# Reshaping a minibinder against a probable molybdenum cofactor guanylyltransferase

The surface we are looking at today is a helix near the C-terminal end of a bacterial protein, a probable molybdenum cofactor guanylyltransferase, together with the loops beside it. An 80-residue minibinder covered this patch with its second and third helices and the loop that joins them. All the structures and binding effects you will see came from computation, and none from measurement.

Here is the target sequence: MRARRAAILAGGLSRRMGLPKAGIRLLGRPMIAYPLAAAAAAGLEALVVAKKDTLLPDVGAEVLREAEDAVHPLAGIVTALEHTGEPLVILACDVPLVPPGLVAELAERTAPLVVPADPRPQPLVARWDAALLDRLRPALKTGAPLVRLVAELGAEAIAGEELRRFGDPGEIFFNVNDEAGLARAAKLLVPQAGTSSTRAL

And here is the starting binder: MSWKEELEELAEELDNNDFPGASDKEFLEVFRRFILLLANQPIEEVPKKFYKVLDKYLDRFEEAVAKEDEEDDDDRRRRR

Predicted structure:
């Protein structure tokens, strides 16, 4: 069954910047706007999962609040899957460079859990099916690390050339969690040095 | 002071600290202010020269952050 929705996980604060990650601006846009735009470009309806007290920018999408302020990102995944009863593309809010093509590919897959890897799995940019809930709820109680959990669940991988077709994995899955990450992401979003500043802009 | 004028001042401070033996601490403080201000602006409103400043100093900034993180980790291990 094709996923029709994406759930963006908006939890957490930048430790160095002391701000909600979802609202940190990258080139004038809130960080969360990037995965929201990728979902929209992939033809998916988006919802946002936030912790109880996280301040959000205006997201223009349905917002779900977690019942508890659990640190583990599996809590947000379970919240979204319980709410929808559907397969979802899960997107962390701090990966602004995920391309719409990869989001669309994750949505089209039919395996219950589909995770990009090169070679490190990326469970917060992945397809998760509501059919997994009976296995996810016990894992949430024990606090199992996500990388271990996706392996135990038998995740289907998108890897190698199949993954690199969407771009450089080091760029695609780049996390923004401090000023260094913000600077690198800004550089990657502005045209490369080999492209004149007069090009297309 | 406008944000463009503030970016100009921060860029000048970065250039004034661009010499052998310059303090990483001062550089880190100025660059953090620069990138937070720069990233807050729409890409099309930022004069292109500021993205050149970003390109010029980014490798040094990343290296200095990595050194700072290693020192913090060593301190935590000794205290625990």
């Amino acid at each position: 069954m094709r996923a029709r929705r994406a759930a963006i996980l908006a939890g957490g604060l930048s430790r160095r910047m002391g701000l909600p990650k979802a609202g940190i601006r990258l080139l004038g846009r809130p960080m969360i706007a990037y995965p929201l735009a990728a979902a929209a470009a992939a033809g998916l309806e988006a919802l946002v999962v936030a912790k109880k007290d996280t301040l959000l920018p205006d997201v223009g999408a349905e917002v779900l609040r977690e019942a508890e302020d659990a640190v583990h990102p599996l809590a947000g995944i379970v919240t979204a899957l319980e709410h929808t009863g559907e397969p979802l593309v899960i997107l962390a809010c701090d990966v602004p460079l995920v391309p719409p093509g990869l989001v669309a590919e994750l949505a089209e897959r039919t395996a219950p859990l589909v995770v990009p890897a090169d070679p490190r799995p990326q469970p917060l940019v992945a397809r998760w099916d509501a059919a997994l809930l009976d296995r996810l709820r016990p894992a949430l109680k024990t606090g199992a690390p996500l990388v271990r959990l996706v392996a135990e669940l038998g995740a289907e991988a998108i890897a190698g050339e199949e993954l690199r077709r969407f771009g450089d994995p080091g760029e695609i899955f780049f996390n923004v969690n401090d000023e260094a990450g913000l600077a690198r992401a800004a550089k990657l979003l502005v045209p490369q040095a080999g492209t004149s500043s007069t090009r297309a802009l | 002071m406008s944000w463009k004028e503030e970016l100009e001042e921060l860029a000048e401070e970065l250039d004034n600290n661009d010499f052998p033996g310059a303090s990483d601490k001062e550089f880190l403080e100025v660059f953090r202010r620069f990138i937070l201000l720069l990233a807050n602006q729409p890409i099309e409103e930022v004069p292109k020269k500021f993205y050149k400043v970003l390109d010029k100093y980014l490798d040094r900034f990343e290296e200095a952050v990595a050194k700072e993180d290693e020192e913090d980790d060593d301190d935590r291990r000794r205290r625990r």

Let's get our bearings. The target helix offered small or nonpolar side chains at A180, L182, A183 and A186, among the charged E179, R184 and K187. Nearby loops contributed R16, the stretch from R25 to G28, D178 and V190. A script chose the substitutions, all of them in the binder, and each design was compared with the best one so far, which I'll call the template.

## Design 1: I43Q

We began with I43Q, and the modelled interface improved. In the binder's connecting loop, isoleucine had rested against the target's L27 and V190, and glutamine kept both partners. Elsewhere, binder F31 lost contact with target A183, and binder I35 with target E179.

Those contacts don't explain the gain. One possibility is that glutamine's methylene groups supplied enough packing while its amide tolerated water better. This design became the template.

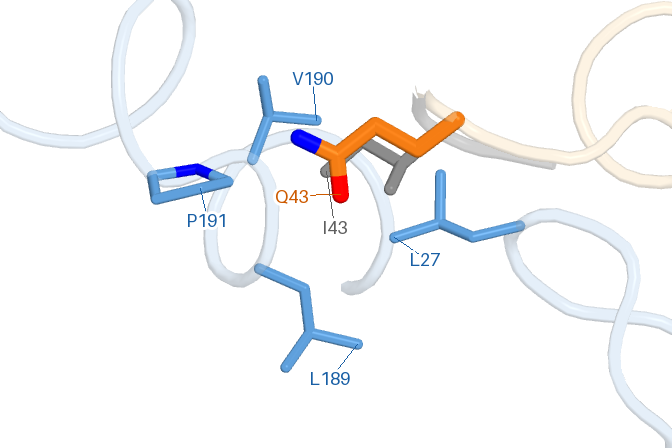
The I43Q site, with the old side chain in gray, the new one in orange, and target residues including L27 and V190 in blue. These views use one predicted model apiece and draw its polar contacts as dashes; a bond that most other predictions lack is treated as absent in the text.

## Design 2: P42Q

Next door, P42Q made predicted binding much weaker. The proline had only grazed the target's L27 and G28, yet with glutamine the binder could no longer be placed reliably. Why should so light a contact matter? Proline restricts the backbone, so it may have held the loop in a shape that fitted the target. The template kept P42.

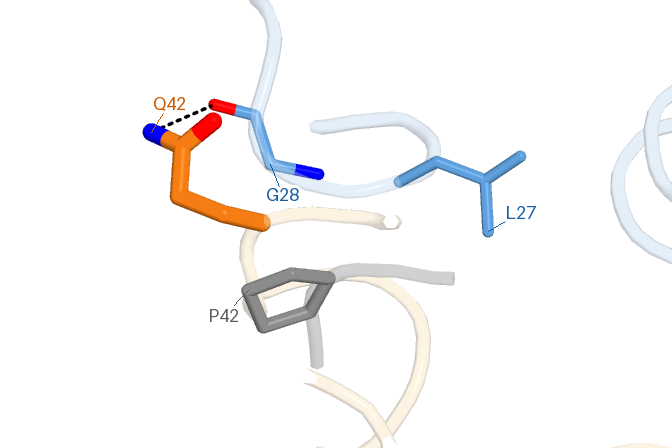
P42Q beside target residues L27 and G28.

## Design 3: I35W

I35W brought a large predicted loss. In the template, this isoleucine on the binder's second helix lay against the target's L182 and A183. The tryptophan variant had no dependable docked arrangement, so I can't describe its contacts. Most likely, an indole ring needed more room than the two closely apposed helices allowed. The substitution was dropped.

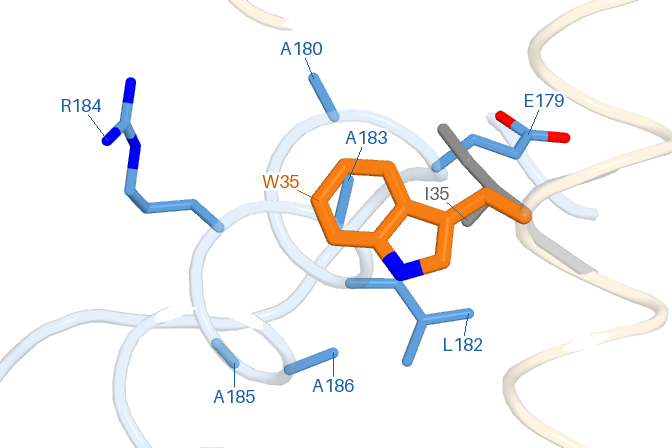
I35W laid onto the earlier design's pose, with target residues including E179, L182 and A183.

## Design 4: R32H, P42L and Y51L

With R32H, P42L and Y51L together, the modelled interface deteriorated sharply. R32, on the second helix, had touched the target's E179 while sitting near the like-charged R16. P42 had skimmed L27 and G28, and Y51, on the third helix, had covered L27 and V190.

No trustworthy pose emerged. Shortening the arginine, freeing the loop or removing the aromatic ring could each have hurt, and this design alone could not separate them. None was kept.

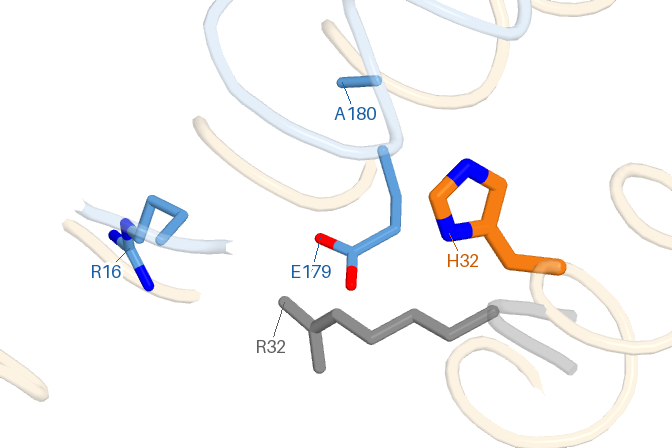
R32H laid onto the earlier design's pose, near target R16, E179 and A180.

## Design 5: L58M

L58M was expected to reduce affinity greatly. From the third helix, the leucine had nestled against the target's A183, R184 and K187, whose long charged side chains have nonpolar stems. With methionine, the binder's position became uncertain. Methionine is also hydrophobic, but it is unbranched and more flexible, so I would infer that leucine's shape mattered here. L58 stayed.

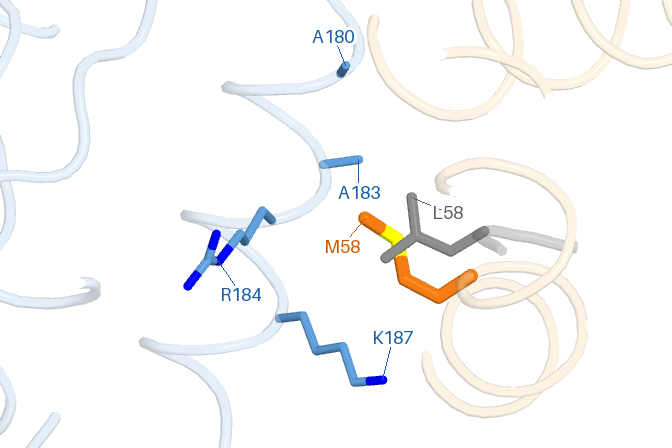
L58M with target residues A180, A183, R184 and K187.

## Design 6: P42L

P42L by itself produced a large predicted loss. Once again, trading proline's slight touch on target L27 and G28 for another side chain left no reliable pose. This substitution was therefore sufficient for a loss like that of design 4, which leaves R32H and Y51L unjudged. Since polar and nonpolar replacements had both fared badly, the proline backbone seems the likeliest explanation. The template was unchanged.

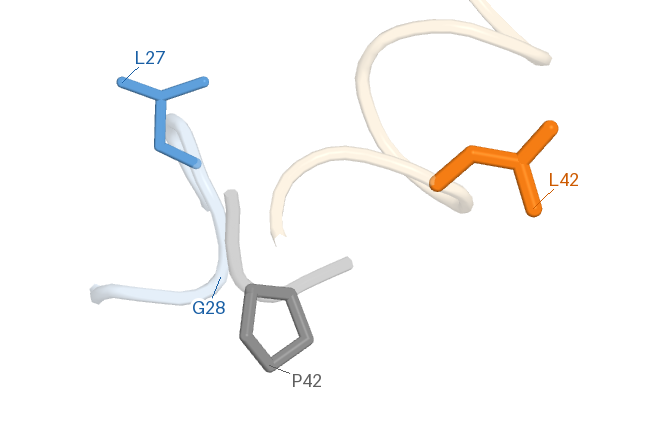
P42L laid onto the earlier design's pose, beside target L27 and G28.

## Design 7: A39L

For A39L, predicted binding was stronger. At the end of the second helix, alanine had touched the target's L182 and made backbone hydrogen bonds with L27 and G28. Leucine preserved all of that and also reached A186, plausibly filling spare nonpolar space.

Meanwhile, binder I35 regained its contact with target E179, and binder R32 no longer sat close to the positive R16. Both changes may have helped. A39L joined I43Q in the template.

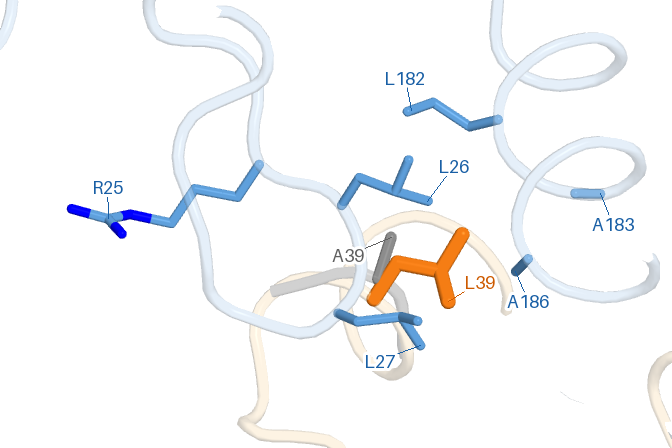
A39L among target residues including L27, L182 and A186.

## Design 8: L36F

The modelled interface deteriorated markedly with L36F. This second-helix leucine had leaned on the target's E179, whereas phenylalanine found no consistent partner. Binder I35 also lost E179, although binder N40 picked up target R25 and binder F61 picked up A183. That reshuffling suggests the rigid ring disturbed how the helix sat. Leucine was retained.

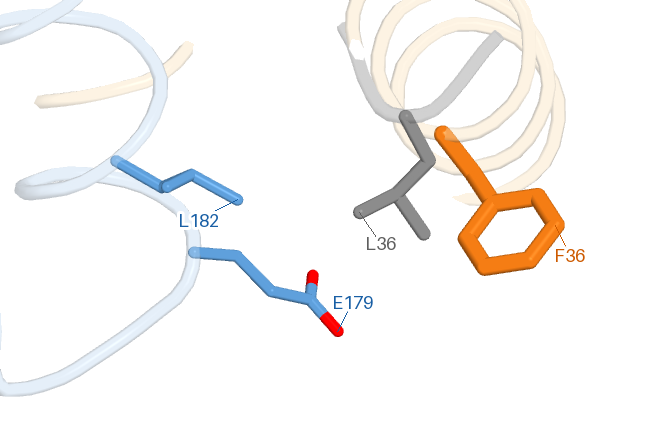
L36F near target E179 and L182.

## Design 9: I35L and F61V

Pairing I35L with F61V gave a predicted gain. Leucine at 35 met the same target residues as isoleucine had: E179, L182 and A183. On the third helix, the smaller valine at 61 kept A180 but gave up E179.

Around them, binder F31 recovered target A183, L39 reached L26, and L36 switched from E179 to L19, while the salt bridge from binder D59 to target R184 disappeared. Perhaps the helices settled more comfortably, but neither substitution can take the credit alone. Both were carried forward.

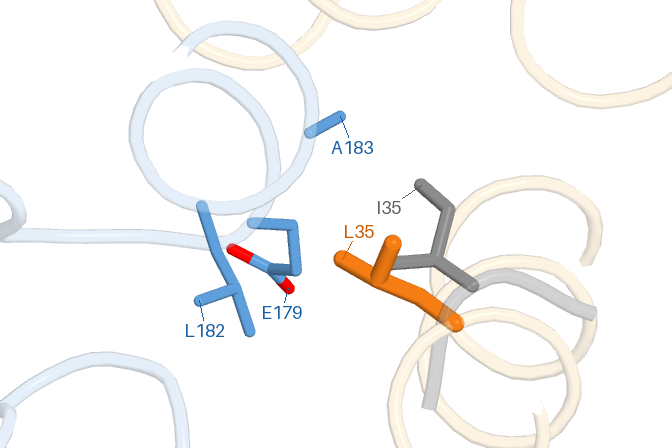
I35L against target E179, L182 and A183.

## Design 10: L36M

Predicted binding was weaker with L36M. The leucine now lay against the target's L19, and methionine exchanged that for glancing contacts with M17 and L182. Neither an aromatic ring nor a flexible chain had matched leucine, which suggests that its compact, branched shape suited this spot. The template stood.

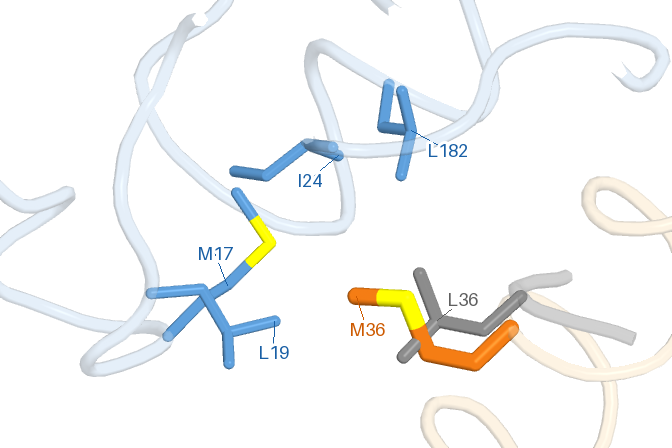
L36M with target residues M17, L19, I24 and L182.

## Design 11: N40Q and Y51H

Combining N40Q and Y51H was expected to reduce affinity substantially. At the end of the second helix, asparagine had hydrogen-bonded to the target's R25, while glutamine merely lay against it. At 51, tyrosine had spanned L27 and V190, and the smaller, more polar histidine reached only V190. Either the missing hydrogen bond or the reduced nonpolar cover could have contributed. Both substitutions were discarded.

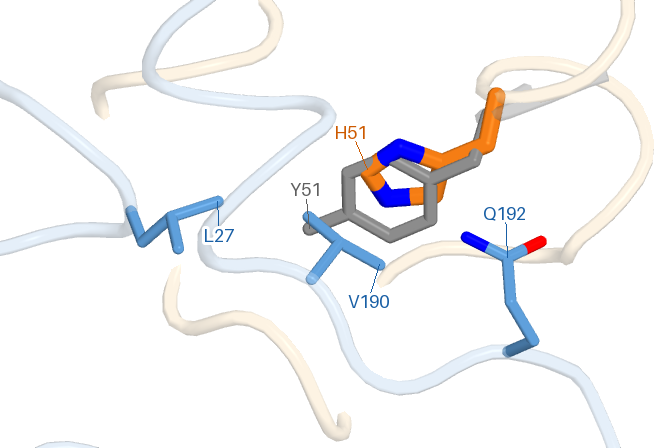
Y51H near target L27, V190 and Q192.

## Design 12: Q43E and D55V

A large predicted loss followed Q43E and D55V. Glutamate at 43 kept glutamine's contacts with the target's L27 and V190, but put a charge beside those nonpolar groups. On the third helix, D55 had formed a salt bridge with target K187, and valine could only touch that lysine. Both changes could carry a cost, and I can't divide it between them. Neither entered the template.

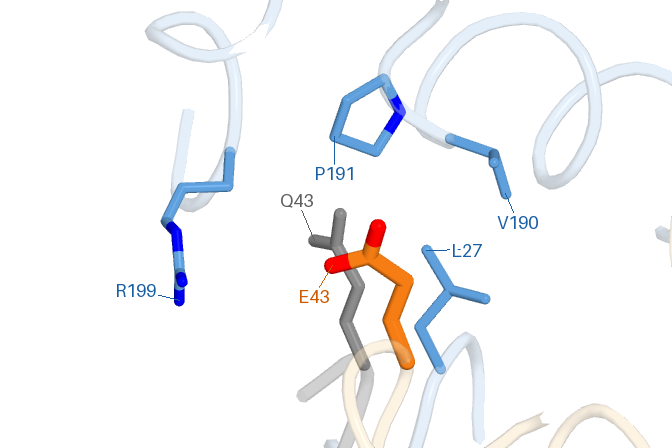
Q43E with target residues including L27 and V190.

## Design 13: D55F

D55F alone made predicted binding far weaker. Like valine, phenylalanine touched the target's K187 without replacing the salt bridge. Here there was just one substitution, so the inference is firmer: nonpolar contact seemed a poor exchange for an acidic partner to this lysine. D55 remained.

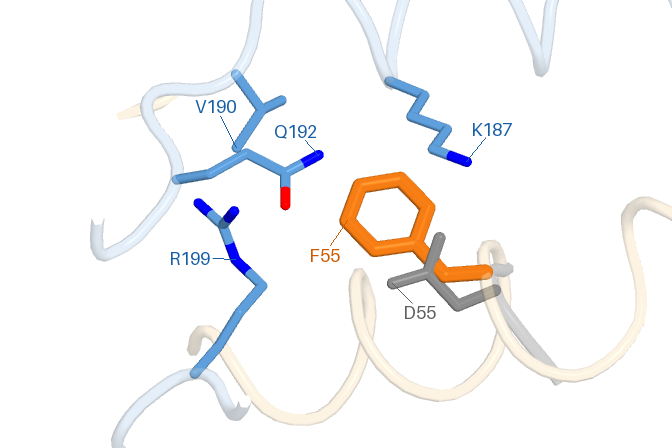
D55F beside target K187, V190, Q192 and R199.

## Design 14: L39F and D72R

When L39F was combined with D72R, the modelled interface deteriorated severely. Phenylalanine kept leucine's contacts with the target's L26, L182 and A186, and added packing against R25 and L27. But its backbone hydrogen bond to L27 vanished, as did the one from binder Q41 to target G28, and binder Q43 lost V190. The ring may have pried the loops apart.

On the third helix, D72 had lacked a regular partner, and arginine placed a positive charge near the target's R16. Crowding, repulsion or both could explain the result, and the pair was set aside.

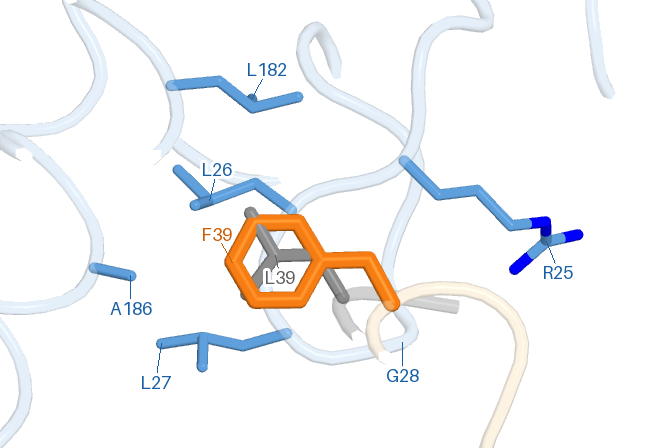
L39F among target residues R25 to G28, L182 and A186.

## Design 15: N40A, K48R and D69K

Together, N40A, K48R and D69K were expected to enhance affinity. Alanine at 40 gave up the hydrogen bond to the target's R25 and only brushed R25 and G28, so that bond was dispensable in this combination. Neither lysine nor arginine at 48 engaged the target consistently.

Farther along the third helix, D69 had paired with target R16 but sat near the negative D178. Lysine formed a salt bridge with D178 and still lay against R16, although binder V65 lost its R16 contact. Turning repulsion into attraction is an appealing explanation, but D69K was never tested alone. All three were kept.

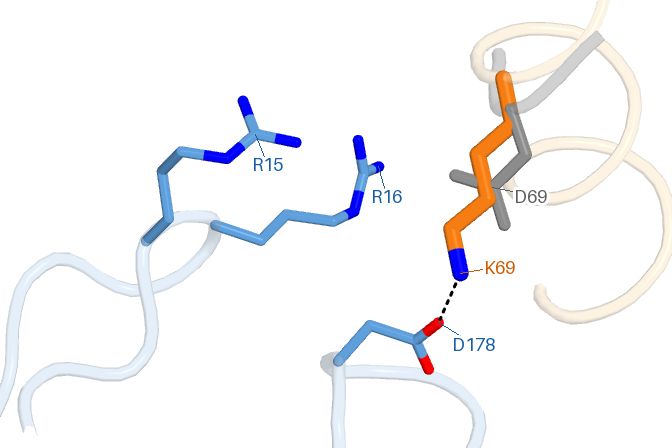
D69K with target residues R15, R16 and D178.

## The resulting binder

Design 15 was the best overall, carrying I35L, A39L, N40A, I43Q, K48R, F61V and D69K. Its interface was modelled with confidence, and its predicted binding was much stronger than that of the starting binder.

Here is its sequence: MSWKEELEELAEELDNNDFPGASDKEFLEVFRRFLLLLLAQPQEEVPRKFYKVLDKYLDRVEEAVAKEKEEDDDDRRRRR

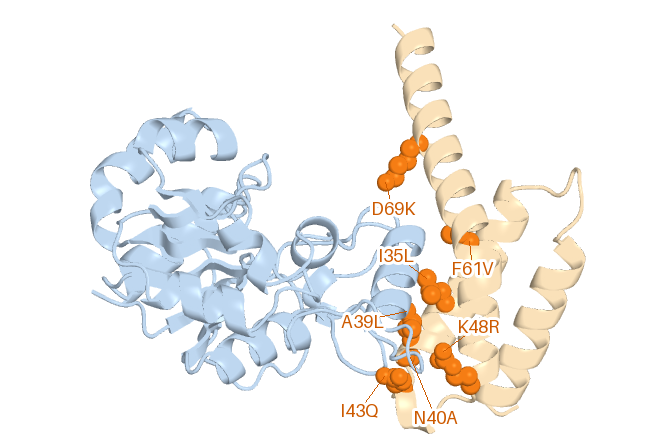
The whole final complex, with the target in pale blue, the binder in pale orange, and side chains that differ from the start as orange spheres.

## What this target wants from a binder

So what should you take home? The predictions favored a closely fitted nonpolar center, with binder leucines at 35, 39 and 58 against the target helix from L182 to K187, supported by F31, L54 and V61. Leucine was also preferred at 36. Beside the target's loops, they favored backbone hydrogen bonds from binder residues 39 and 41, proline at 42 and neutral glutamine at 43, with Y51 spanning target L27 and V190.

Around that center, the best model matched charges: binder R32 with target E179, D59 and E62 with R184, E68 with R16, and K69 with D178. Aspartate was favored at 55 too, although its bridge to K187 was not among the final model's main contacts.

The predictions argued against large rings at 35 and 36, methionine at 36 or 58, nonpolar replacements for D55, and giving up P42. Phenylalanine at 39, glutamate at 43, arginine at 72 and smaller residues at 51 are less certain hazards, because each was tried only alongside other substitutions.